# Reading Mutations at an Acylphosphatase Interface

The target is an acylphosphatase from Gammaproteobacteria, a small enzyme that cleaves acyl phosphates; the sequence shown may be one domain of a longer protein. The binder is a 91-residue minibinder.

Target sequence: MDEKLNSSNKPIIVRRFIVSGKVQGVFFRTSTREQALSRNLSGYAKNLHSGQVEVLAQGDPELIEELFQWLHLGPKLARVDSVIEVGAGCELELEGFKIF

Starting binder sequence: QEEDEEFAEEISRKFREIYEKYGMEPKEARFNFGEGKAPIFRFKGKKLGFSINMRFNPKDSAEERRKIIERTLETLEKALEEYEEEEEEEQ

Predicted structure:
């Protein structure tokens, strides 16, 4: 995969996660957005038809790692069984953090 | 514990079936059910790496753990279909 180094003084990467468990209808996407925005991460949280939530996060590697650790907990009403990370290409056009 | 070893073997067989079915290359497997740790499996597909992180609570029954494994495997297959086996119209 052809990954480009950013031209700024901070690395920017993209990571993609598929979160499984009781994660729809429990404010998971909204809570994920709050966690991502507080860390200046862009991307999205998307409900999948099969009941999982896809989270794509772009930004500082250490802050994405913090989000990843939080995804294993989720909001109070959620129960997270697993988080699968799927490798992602570089996507630098993401702005803000959206919910789908 | 003997139940943890049985689960590790079952998990390994199920993931082996998937990586053989999809032509994936296993990279790492850690079977740690201890406090604050989770099993991790890493694979390399045709284009992308995959990392599976499962969380079992100490109170989960064997049946509950099996359900988590099954849902995780289903999620992995969907991810493979969506991100690795997507149609290549430009080829």
């Amino acid at each position: 995969m052809d990954e480009k180094l950013n031209s700024s003084n901070k690395p920017i990467i993209v990571r993609r996660f598929i979160v499984s468990g009781k994660v729809q209808g429990v404010f998971f996407r909204t809570s994920t957005r709050e966690q991502a925005l507080s860390r200046n991460l862009s991307g999205y949280a998307k409900n999948l038809h099969s009941g999982q939530v896809e989270v794509l996060a772009q930004g500082d590697p250490e802050l994405i790692e913090e989000l990843f650790q939080w995804l294993h907990l989720g909001p109070k009403l959620a129960r997270v069984d697993s988080v699968i990370e799927v490798g992602a290409g570089c996507e630098l056009e993401l702005e803000g953090f959206k919910i789908f | 514990q003997e139940e943890d070893e049985e689960f590790a073997e079952e998990i390994s067989r199920k993931f082996r079936e998937i990586y053989e079915k999809y032509g994936m290359e296993p990279k790492e497997a850690r079977f740690n059910f201890g406090e604050g740790k989770a099993p991790i499996f890493r694979f390399k597909g045709k284009k992308l790496g995959f990392s599976i992180n499962m969380r079992f609570n100490p109170k989960d029954s064997a049946e509950e753990r099996r359900k988590i494994i099954e849902r995780t495997l289903e999620t992995l297959e969907k991810a493979l279909e969506e991100y690795e086996e997507e149609e290549e119209e430009e080829q």

The site on the target combines several kinds of surface. A strand segment from R79 to G87 supplies charged residues at one end and greasy ones, such as I84 and V86, further along. Beside it lie I18, S20, S50 and Q52, while F68 and H72 sit on a helix. A binder therefore meets charge, polarity and hydrophobic surface within a short distance.

Structures and binding effects here are all computed, not measured, so experiments could tell a different story. Each candidate carries one or more mutations on the baseline, the best design so far, and replaces it only if it ranks better. The starting binder has no reliably predicted placement on the target, so the contacts of its original residues cannot be stated.

## Candidate 1: S51G + N53K + R55I + A79W

Three mutations fall in the binder's strand 3. S51G removes a small hydroxyl side chain, N53K adds a positive charge, and R55I replaces a charge with a greasy branch. A79W puts a large aromatic ring on helix 2. The old residues have no dependable contacts to compare.

Predicted affinity is lower, and the baseline stays. The new residues have no trustworthy placement either. Glycine's flexibility may loosen the strand, but four simultaneous changes leave the cause open.

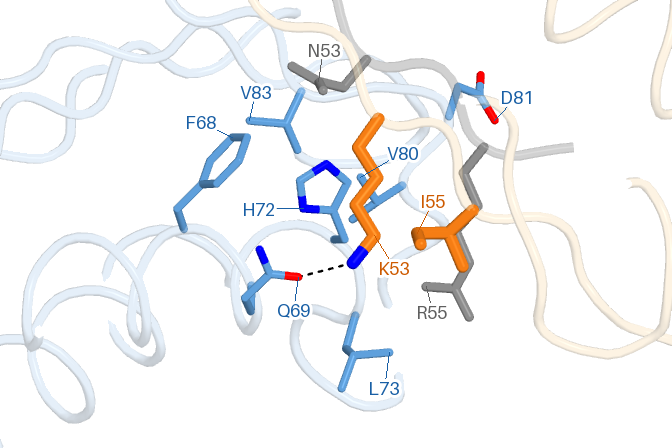
Close-up of N53K and R55I, with old side chains gray, new ones orange, and target residues including F68, H72, D81 and V83 blue. In every panel, a dashed line is a polar contact in that particular model; some don't hold up in repeat predictions, and the text doesn't count them.

## Candidate 2: N53M + T72Y

On the same baseline, N53M swaps a polar strand 3 side chain for a flexible, nonpolar one. T72Y, on helix 2, keeps a hydroxyl but adds an aromatic ring. The old contacts remain unknown.

This pair is predicted to be deleterious, so the baseline does not change. No reliable new contacts emerge. Tyrosine is much bulkier than threonine and may crowd its surroundings, though M53 could equally be responsible.

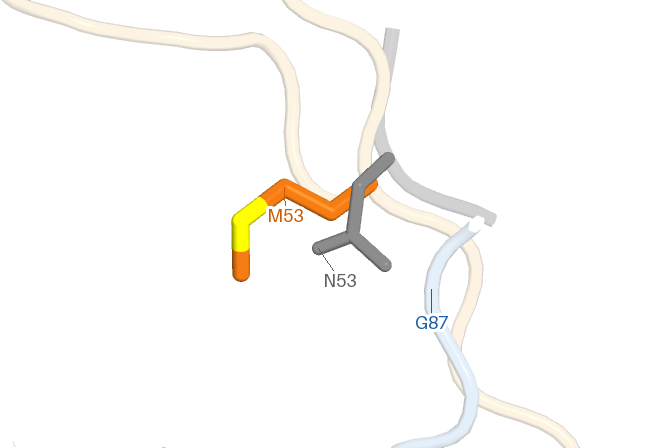
Close-up of N53M, with the old binder laid onto the new pose and target residue G87 drawn.

## Candidate 3: I52V + T72M

I52V, in strand 3, trims a greasy side chain slightly while keeping its branched shape. T72M, on helix 2, replaces a compact hydroxyl residue with a longer, nonpolar one. Neither original residue has a contact that can be trusted.

The candidate ranks worse in the predictions and is set aside. Its own contacts are also uncertain. M72, like Y72 before it, is larger than threonine, so size is a possible problem at this position, but the two mutations are not separated.

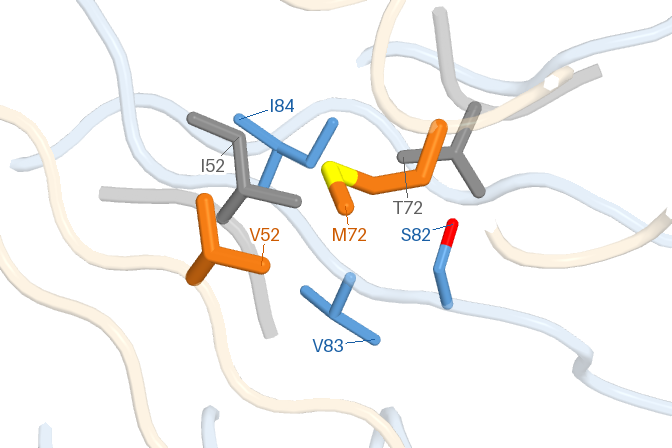
Close-up of T72M and I52V, with target residues S82, V83 and I84.

## Candidate 4: N53W + R71T + E85R

N53W places a broad aromatic ring in strand 3. On helix 2, R71T removes a positive charge and E85R reverses a negative one. The baseline still offers no dependable contacts for these residues.

The combination is predicted to be neutral, and the baseline is kept. Here W53 does gain a modelled position: it lies against the target's F68 and H72, and its backbone hydrogen-bonds with the backbone of V83. T71 only grazes the target's Q52, and R85 makes no lasting contact. An aromatic side chain suits the ring-bearing pair F68 and H72, yet that match brings no predicted gain in this combination.

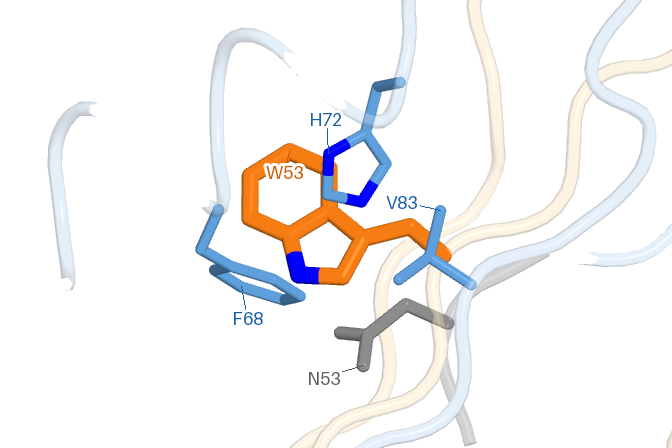
Close-up of N53W, with target residues F68, H72 and V83.

## Candidate 5: G49T + T75N

G49T gives a bare strand 3 position a small, branched hydroxyl side chain. T75N, on helix 2, exchanges a hydroxyl for an amide. What G49 and T75 touched beforehand is unresolved.

Predicted affinity is essentially unchanged, so the baseline stays. T49 pairs through its backbone with the backbone of the target's G87. N75 hydrogen-bonds to S20 and rests against S20 and Q52. The amide plausibly suits these polar neighbors, but the contacts come without a predicted improvement.

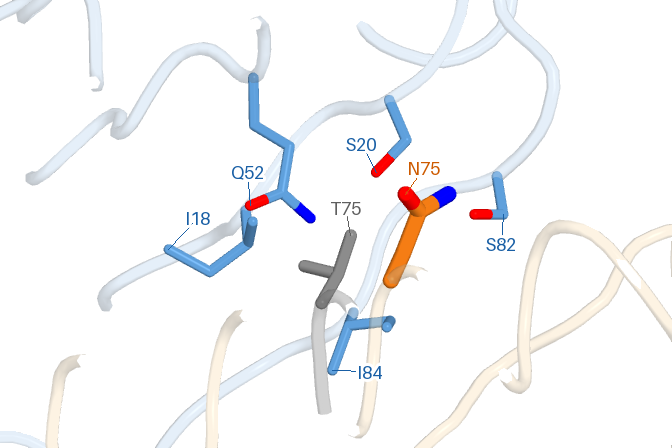
Close-up of T75N, with target residues including S20, Q52 and I84.

## Candidate 6: G49L + I68P

G49L puts a greasy side chain where strand 3 had none. I68P introduces proline into helix 2. As before, the original contacts cannot be assigned.

These mutations are expected to reduce affinity, and the baseline remains in place. Neither new residue has a reliable position. Proline commonly disrupts helices, which offers a likely reason, although L49 may also contribute.

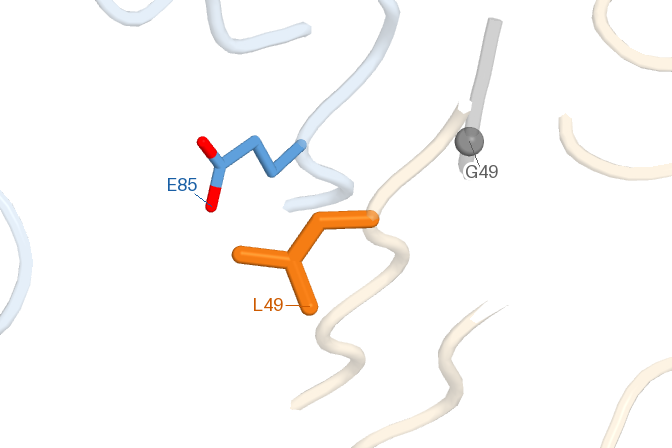
Close-up of G49L, with target residue E85.

## Candidate 7: S51I + R71K + T72H

S51I replaces a small polar strand 3 residue with a bulky greasy one. On helix 2, R71K preserves positive charge, while T72H substitutes a ring for the compact threonine. The baseline provides no firm contacts for comparison.

The candidate is predicted to be deleterious and is not carried forward. The model does not settle on contacts for the new residues. H72 on the binder is again larger than threonine, and I51 gives up a hydroxyl; either could matter.

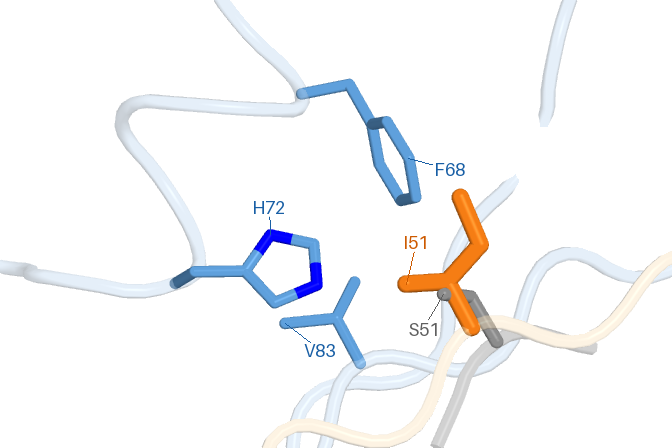
Close-up of S51I, with the old binder laid onto the new pose and target residues F68, H72 and V83 drawn.

## Candidate 8: F50L + M54A + Y83M

F50L and M54A both reduce side-chain size in strand 3, the first also removing an aromatic ring. Y83M takes another ring away, this time from helix 2. None of the three old residues has a dependable contact.

Predicted affinity decreases, leaving the baseline as it was. The new residues have no clear placement. Losing bulk and aromaticity may weaken packing, within the binder or at the interface, but the model cannot say which loss matters.

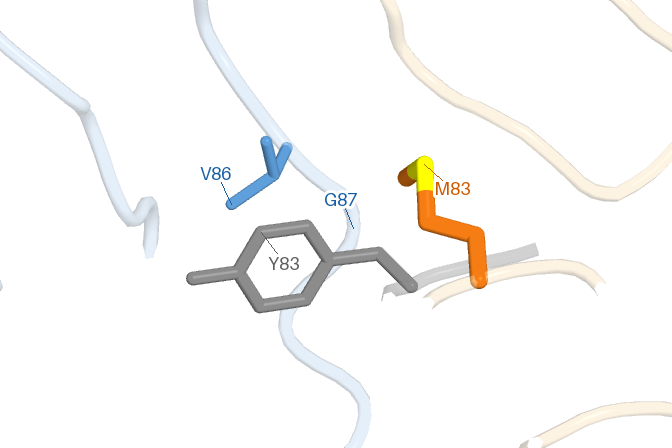
Close-up of Y83M, with the old binder laid onto the new pose and target residues V86 and G87 drawn.

## Candidate 9: F50L + S51E

F50L appears again, now beside S51E, which adds a negative charge to strand 3. The original F50 and S51 still lack assignable contacts.

The pair ranks worse by prediction, so the baseline is retained. No trustworthy contacts appear. A negative charge at position 51 could be repelled by the target's E85, but this remains a guess without a firm pose.

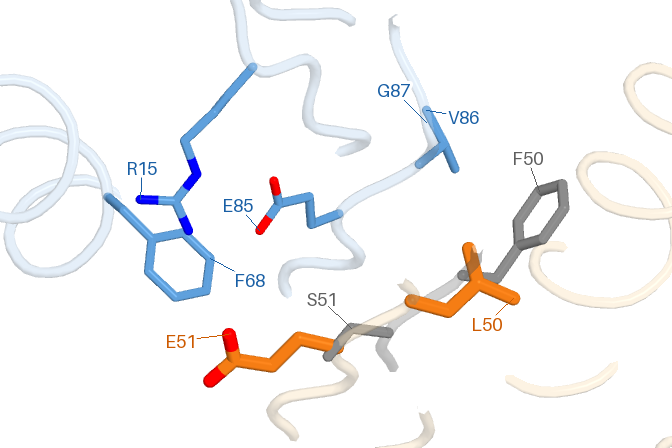
Close-up of S51E and F50L, with target residues including R15, F68, E85 and V86.

## Candidate 10: K47T + F50V + N53W + N57R

K47T removes a charge from a loop. In strand 3, F50V trims a large ring to a small greasy branch and N53W brings back the broad aromatic. N57R adds a long positive side chain in the loop after the strand. The old residues' contacts are unknown.

Predicted affinity is higher, and this candidate becomes the baseline. W53 rests against the target's H72 and pairs through its backbone with V83. R57 forms a salt bridge with D81, hydrogen-bonds to the backbone of V80 and lies along R79, despite sharing its positive charge. V50 only skims E85 and V86; T47 makes no stable contact. The attraction between R57 and D81 is a plausible contributor, but the four mutations are not tested apart.

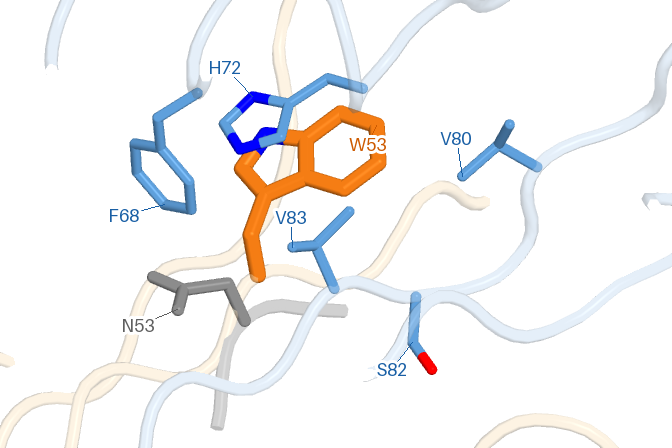
Close-up of N53W, with target residues including F68, H72, S82 and V83.

## Candidate 11: R57S + D60N

Both mutations remove charge from the loop. In the baseline, R57 bridges to the target's D81, hydrogen-bonds to the backbone of V80 and lies beside R79. D60 forms a salt bridge with R79.

The double mutation is expected to reduce affinity, so R57 and D60 stay. The new residues have no dependable placement. Neither serine nor asparagine carries the charge needed for those salt bridges, a likely reason for the decline, though the separate effects are unknown.

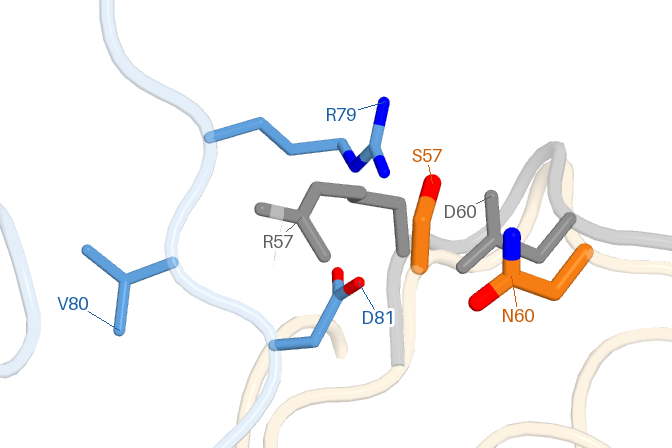
Close-up of R57S and D60N, with target residues R79, V80 and D81.

## Candidate 12: V50L + S51I

V50L lengthens a greasy side chain that lightly touches the target's E85 and V86. S51I replaces a small polar residue whose backbone pairs with E85.

This candidate is predicted to be deleterious; the baseline keeps V50 and S51. With both mutations in place, the interface is no longer confidently modelled. The added bulk may fit poorly along the strand, but which residue is at fault stays unclear.

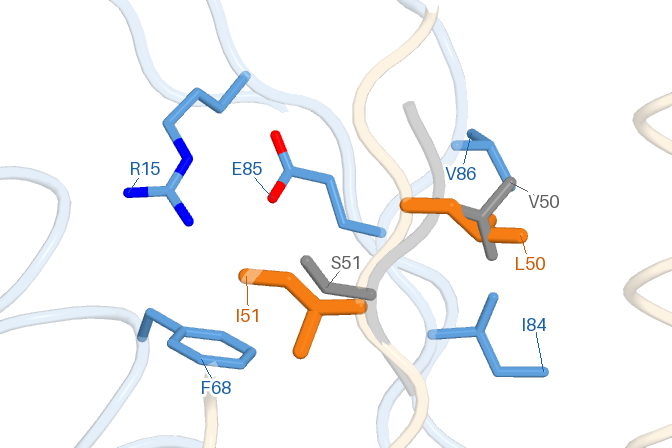
Close-up of S51I and V50L, with target residues including F68, I84, E85 and V86.

## Candidate 13: G45S + I52V

G45S adds a hydroxyl in a loop, where the glycine has no lasting target contact. I52V trims a strand 3 side chain that packs against the target's I84.

The pair is predicted to be beneficial and becomes the new baseline. V52 still packs against I84, while S45 makes no stable contact. Elsewhere, the binder's L48 loses its packing on G87. These contacts do not explain the gain.

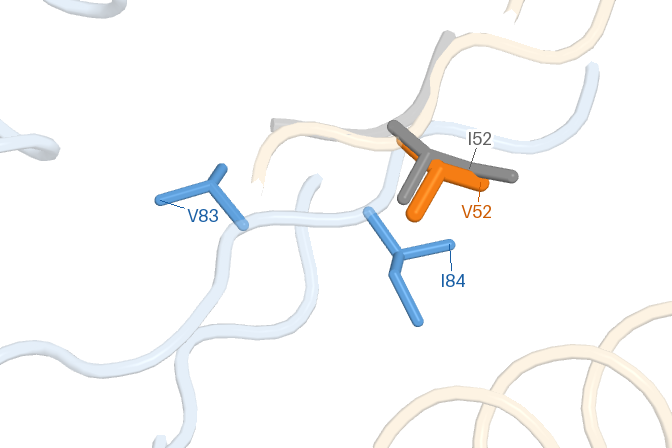
Close-up of I52V, with target residues V83 and I84.

## Candidate 14: P39V + E86K

P39V alters strand 2 at a position away from the target. E86K reverses a charge on helix 2; the old glutamate lies at the edge of reach of the target's R16.

Predicted affinity increases, and both mutations are carried forward. V39 and K86 make no steady target contact, while L48 regains packing on G87. Losing a negative charge near R16 would not obviously favor binding, so the contacts leave this result largely unexplained.

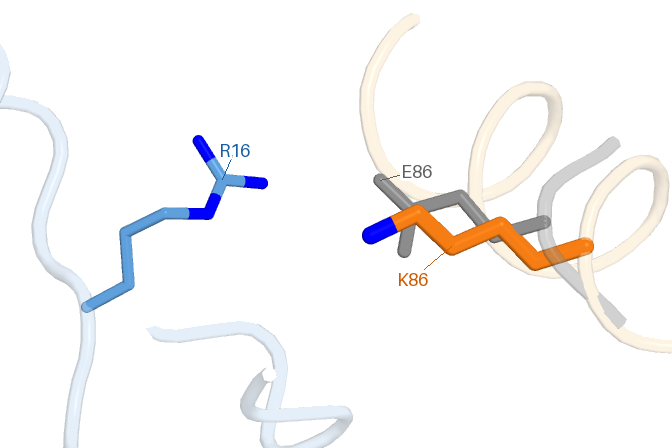
Close-up of E86K, with target residue R16.

## Candidate 15: R57D + L80F

R57D reverses the charge of the loop residue that engages R79, V80 and D81. L80F, on helix 2, exchanges a greasy chain that brushes the target's V86 for an aromatic ring.

Predicted affinity is far lower, and the baseline is unchanged. D57 keeps only a marginal contact with R79, and F80 has no stable one. The wider interface shifts too: L48 loses V86, G49 loses its backbone pairing with G87, and W53 loses S82, while M54 gains packing on S82. A negative side chain cannot form R57's salt bridge with D81, which probably contributes, though L80F may share the blame.

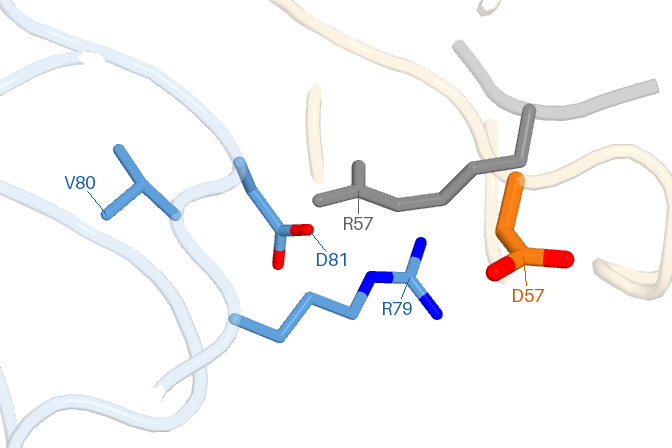
Close-up of R57D, with target residues R79, V80 and D81.

## Candidate 16: S51T + D60Y

S51T adds a methyl group while retaining the hydroxyl; S51 pairs through its backbone with the target's E85. D60Y replaces the loop residue that forms a salt bridge with R79.

The mutations are predicted to be neutral, so the baseline stays. T51 keeps the backbone pairing and also packs against F68. Y60 hydrogen-bonds to R79 and D81, but R57 loses its hydrogen bond to V80 and its salt bridge with D81. These gains and losses may offset one another.

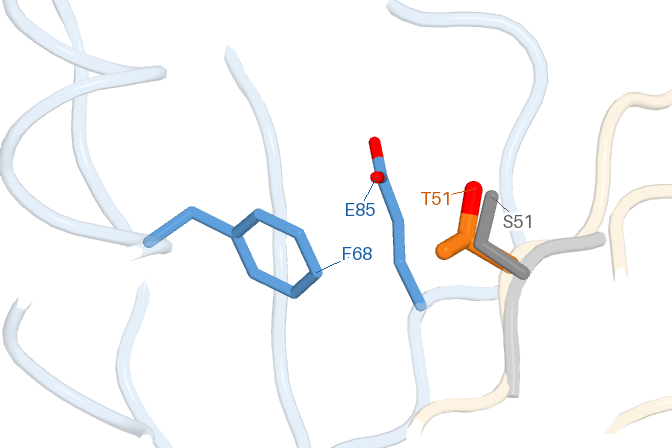
Close-up of S51T, with target residues F68 and E85.

## Candidate 17: G49E + M54I + A79I

G49E adds a charged side chain to a strand 3 residue whose backbone pairs with the target's G87. M54I changes a greasy side chain that skims D81 and S82. A79I enlarges a small helix 2 residue that packs on V86.

The combination is expected to enhance affinity and becomes the baseline. E49 retains the backbone pairing, and I54 keeps its light contacts. I79 now packs against I18, I84 and V86, a natural match of greasy surfaces. W53 gains F68 but loses S82, T75 gains Q52, and L48 and V50 lose contacts with G87 and V86 respectively. The broader packing of I79 is a reasonable explanation, not an isolated cause.

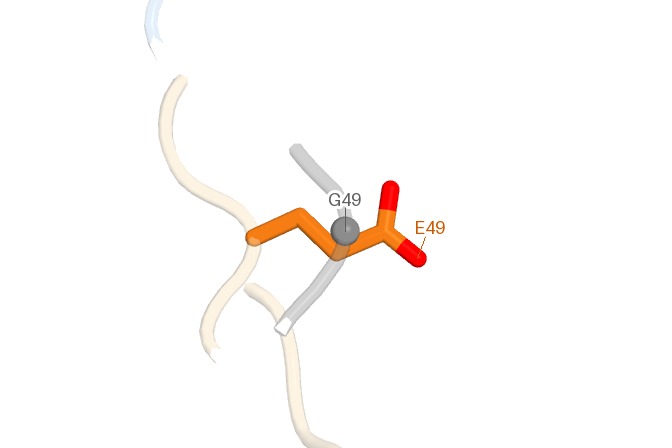
Close-up of G49E, with no target residue close enough to be drawn.

## Candidate 18: F15L + E88A

F15L replaces an aromatic residue on helix 1 with a smaller greasy one. E88A removes a negative charge from helix 2. Neither original residue makes a stable target contact.

Predicted affinity is lower, so both mutations are dropped. The replacements do not touch the target steadily either, and the contacts offer no explanation. An indirect effect on the binder's own packing is possible.

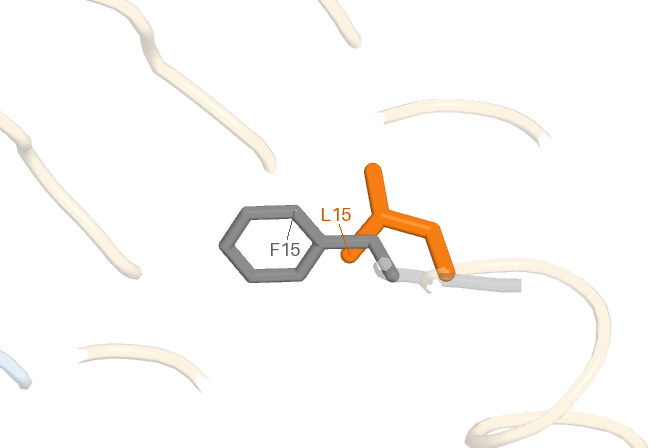
Close-up of F15L, with no target residue close enough to be drawn.

## The best design

The best predicted design is the one that gains G49E + M54I + A79I. It also carries P39V, G45S, K47T, F50V, I52V, N53W, N57R and E86K, and ranks far better than the starting binder, with a confidently modelled interface.

Final binder sequence: QEEDEEFAEEISRKFREIYEKYGMEPKEARFNFGEGKAVIFRFKSKTLEVSVWIRFRPKDSAEERRKIIERTLETLEKILEEYEEKEEEEQ

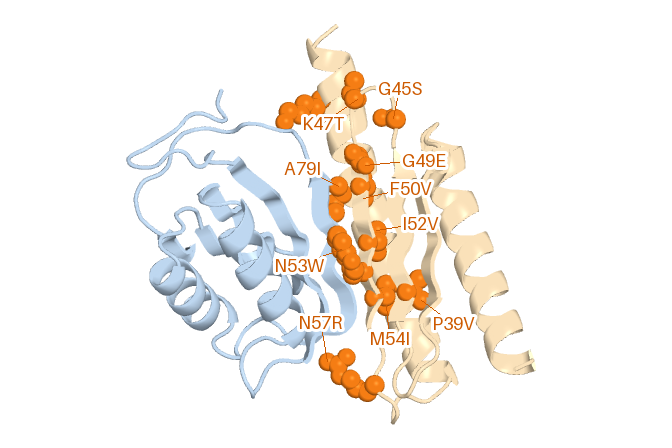
The whole final complex, with the target pale blue, the binder pale orange, and side chains that differ from the start shown as orange spheres.

## What this target wants from a binder

The predictions favor a strand that pairs with the target through its backbone. Binder residues 49, 51, 53 and 55 pair with target G87, E85, V83 and D81. At position 51, serine is the safest choice: threonine appears tolerated, while candidates with glycine, isoleucine or glutamate rank worse. Position 49 accepts glutamate in the best design, and threonine in a neutral one; leucine appears only in a worse candidate.

Between the strand and the target's helix, position 53 favors tryptophan, which packs against F68, H72 and E85. It is not a guaranteed gain, since it also appears in a neutral candidate, but lysine and methionine occur only in worse ones. Valine at 52 suits I84, although it too appears once in a losing pair. Valine is the favored choice at 50, where every candidate with leucine ranks worse.

On helix 2, position 79 wants a medium-sized greasy side chain. Isoleucine reaches I18, I84 and V86, whereas tryptophan appears only in a worse candidate. Threonine at 72 hydrogen-bonds to S82, and all three bulkier replacements belong to worse candidates. I68 packs on D81, and proline there is best avoided.

In the loop, arginine at 57 lies along R79 and hydrogen-bonds to the backbone of V80, while aspartate at 60 forms a salt bridge with R79. Serine or aspartate at 57 is unfavorable in the combinations tried; tyrosine at 60 may be tolerated. Because most mutations arrive together, these preferences are best treated as starting points for single-mutation tests.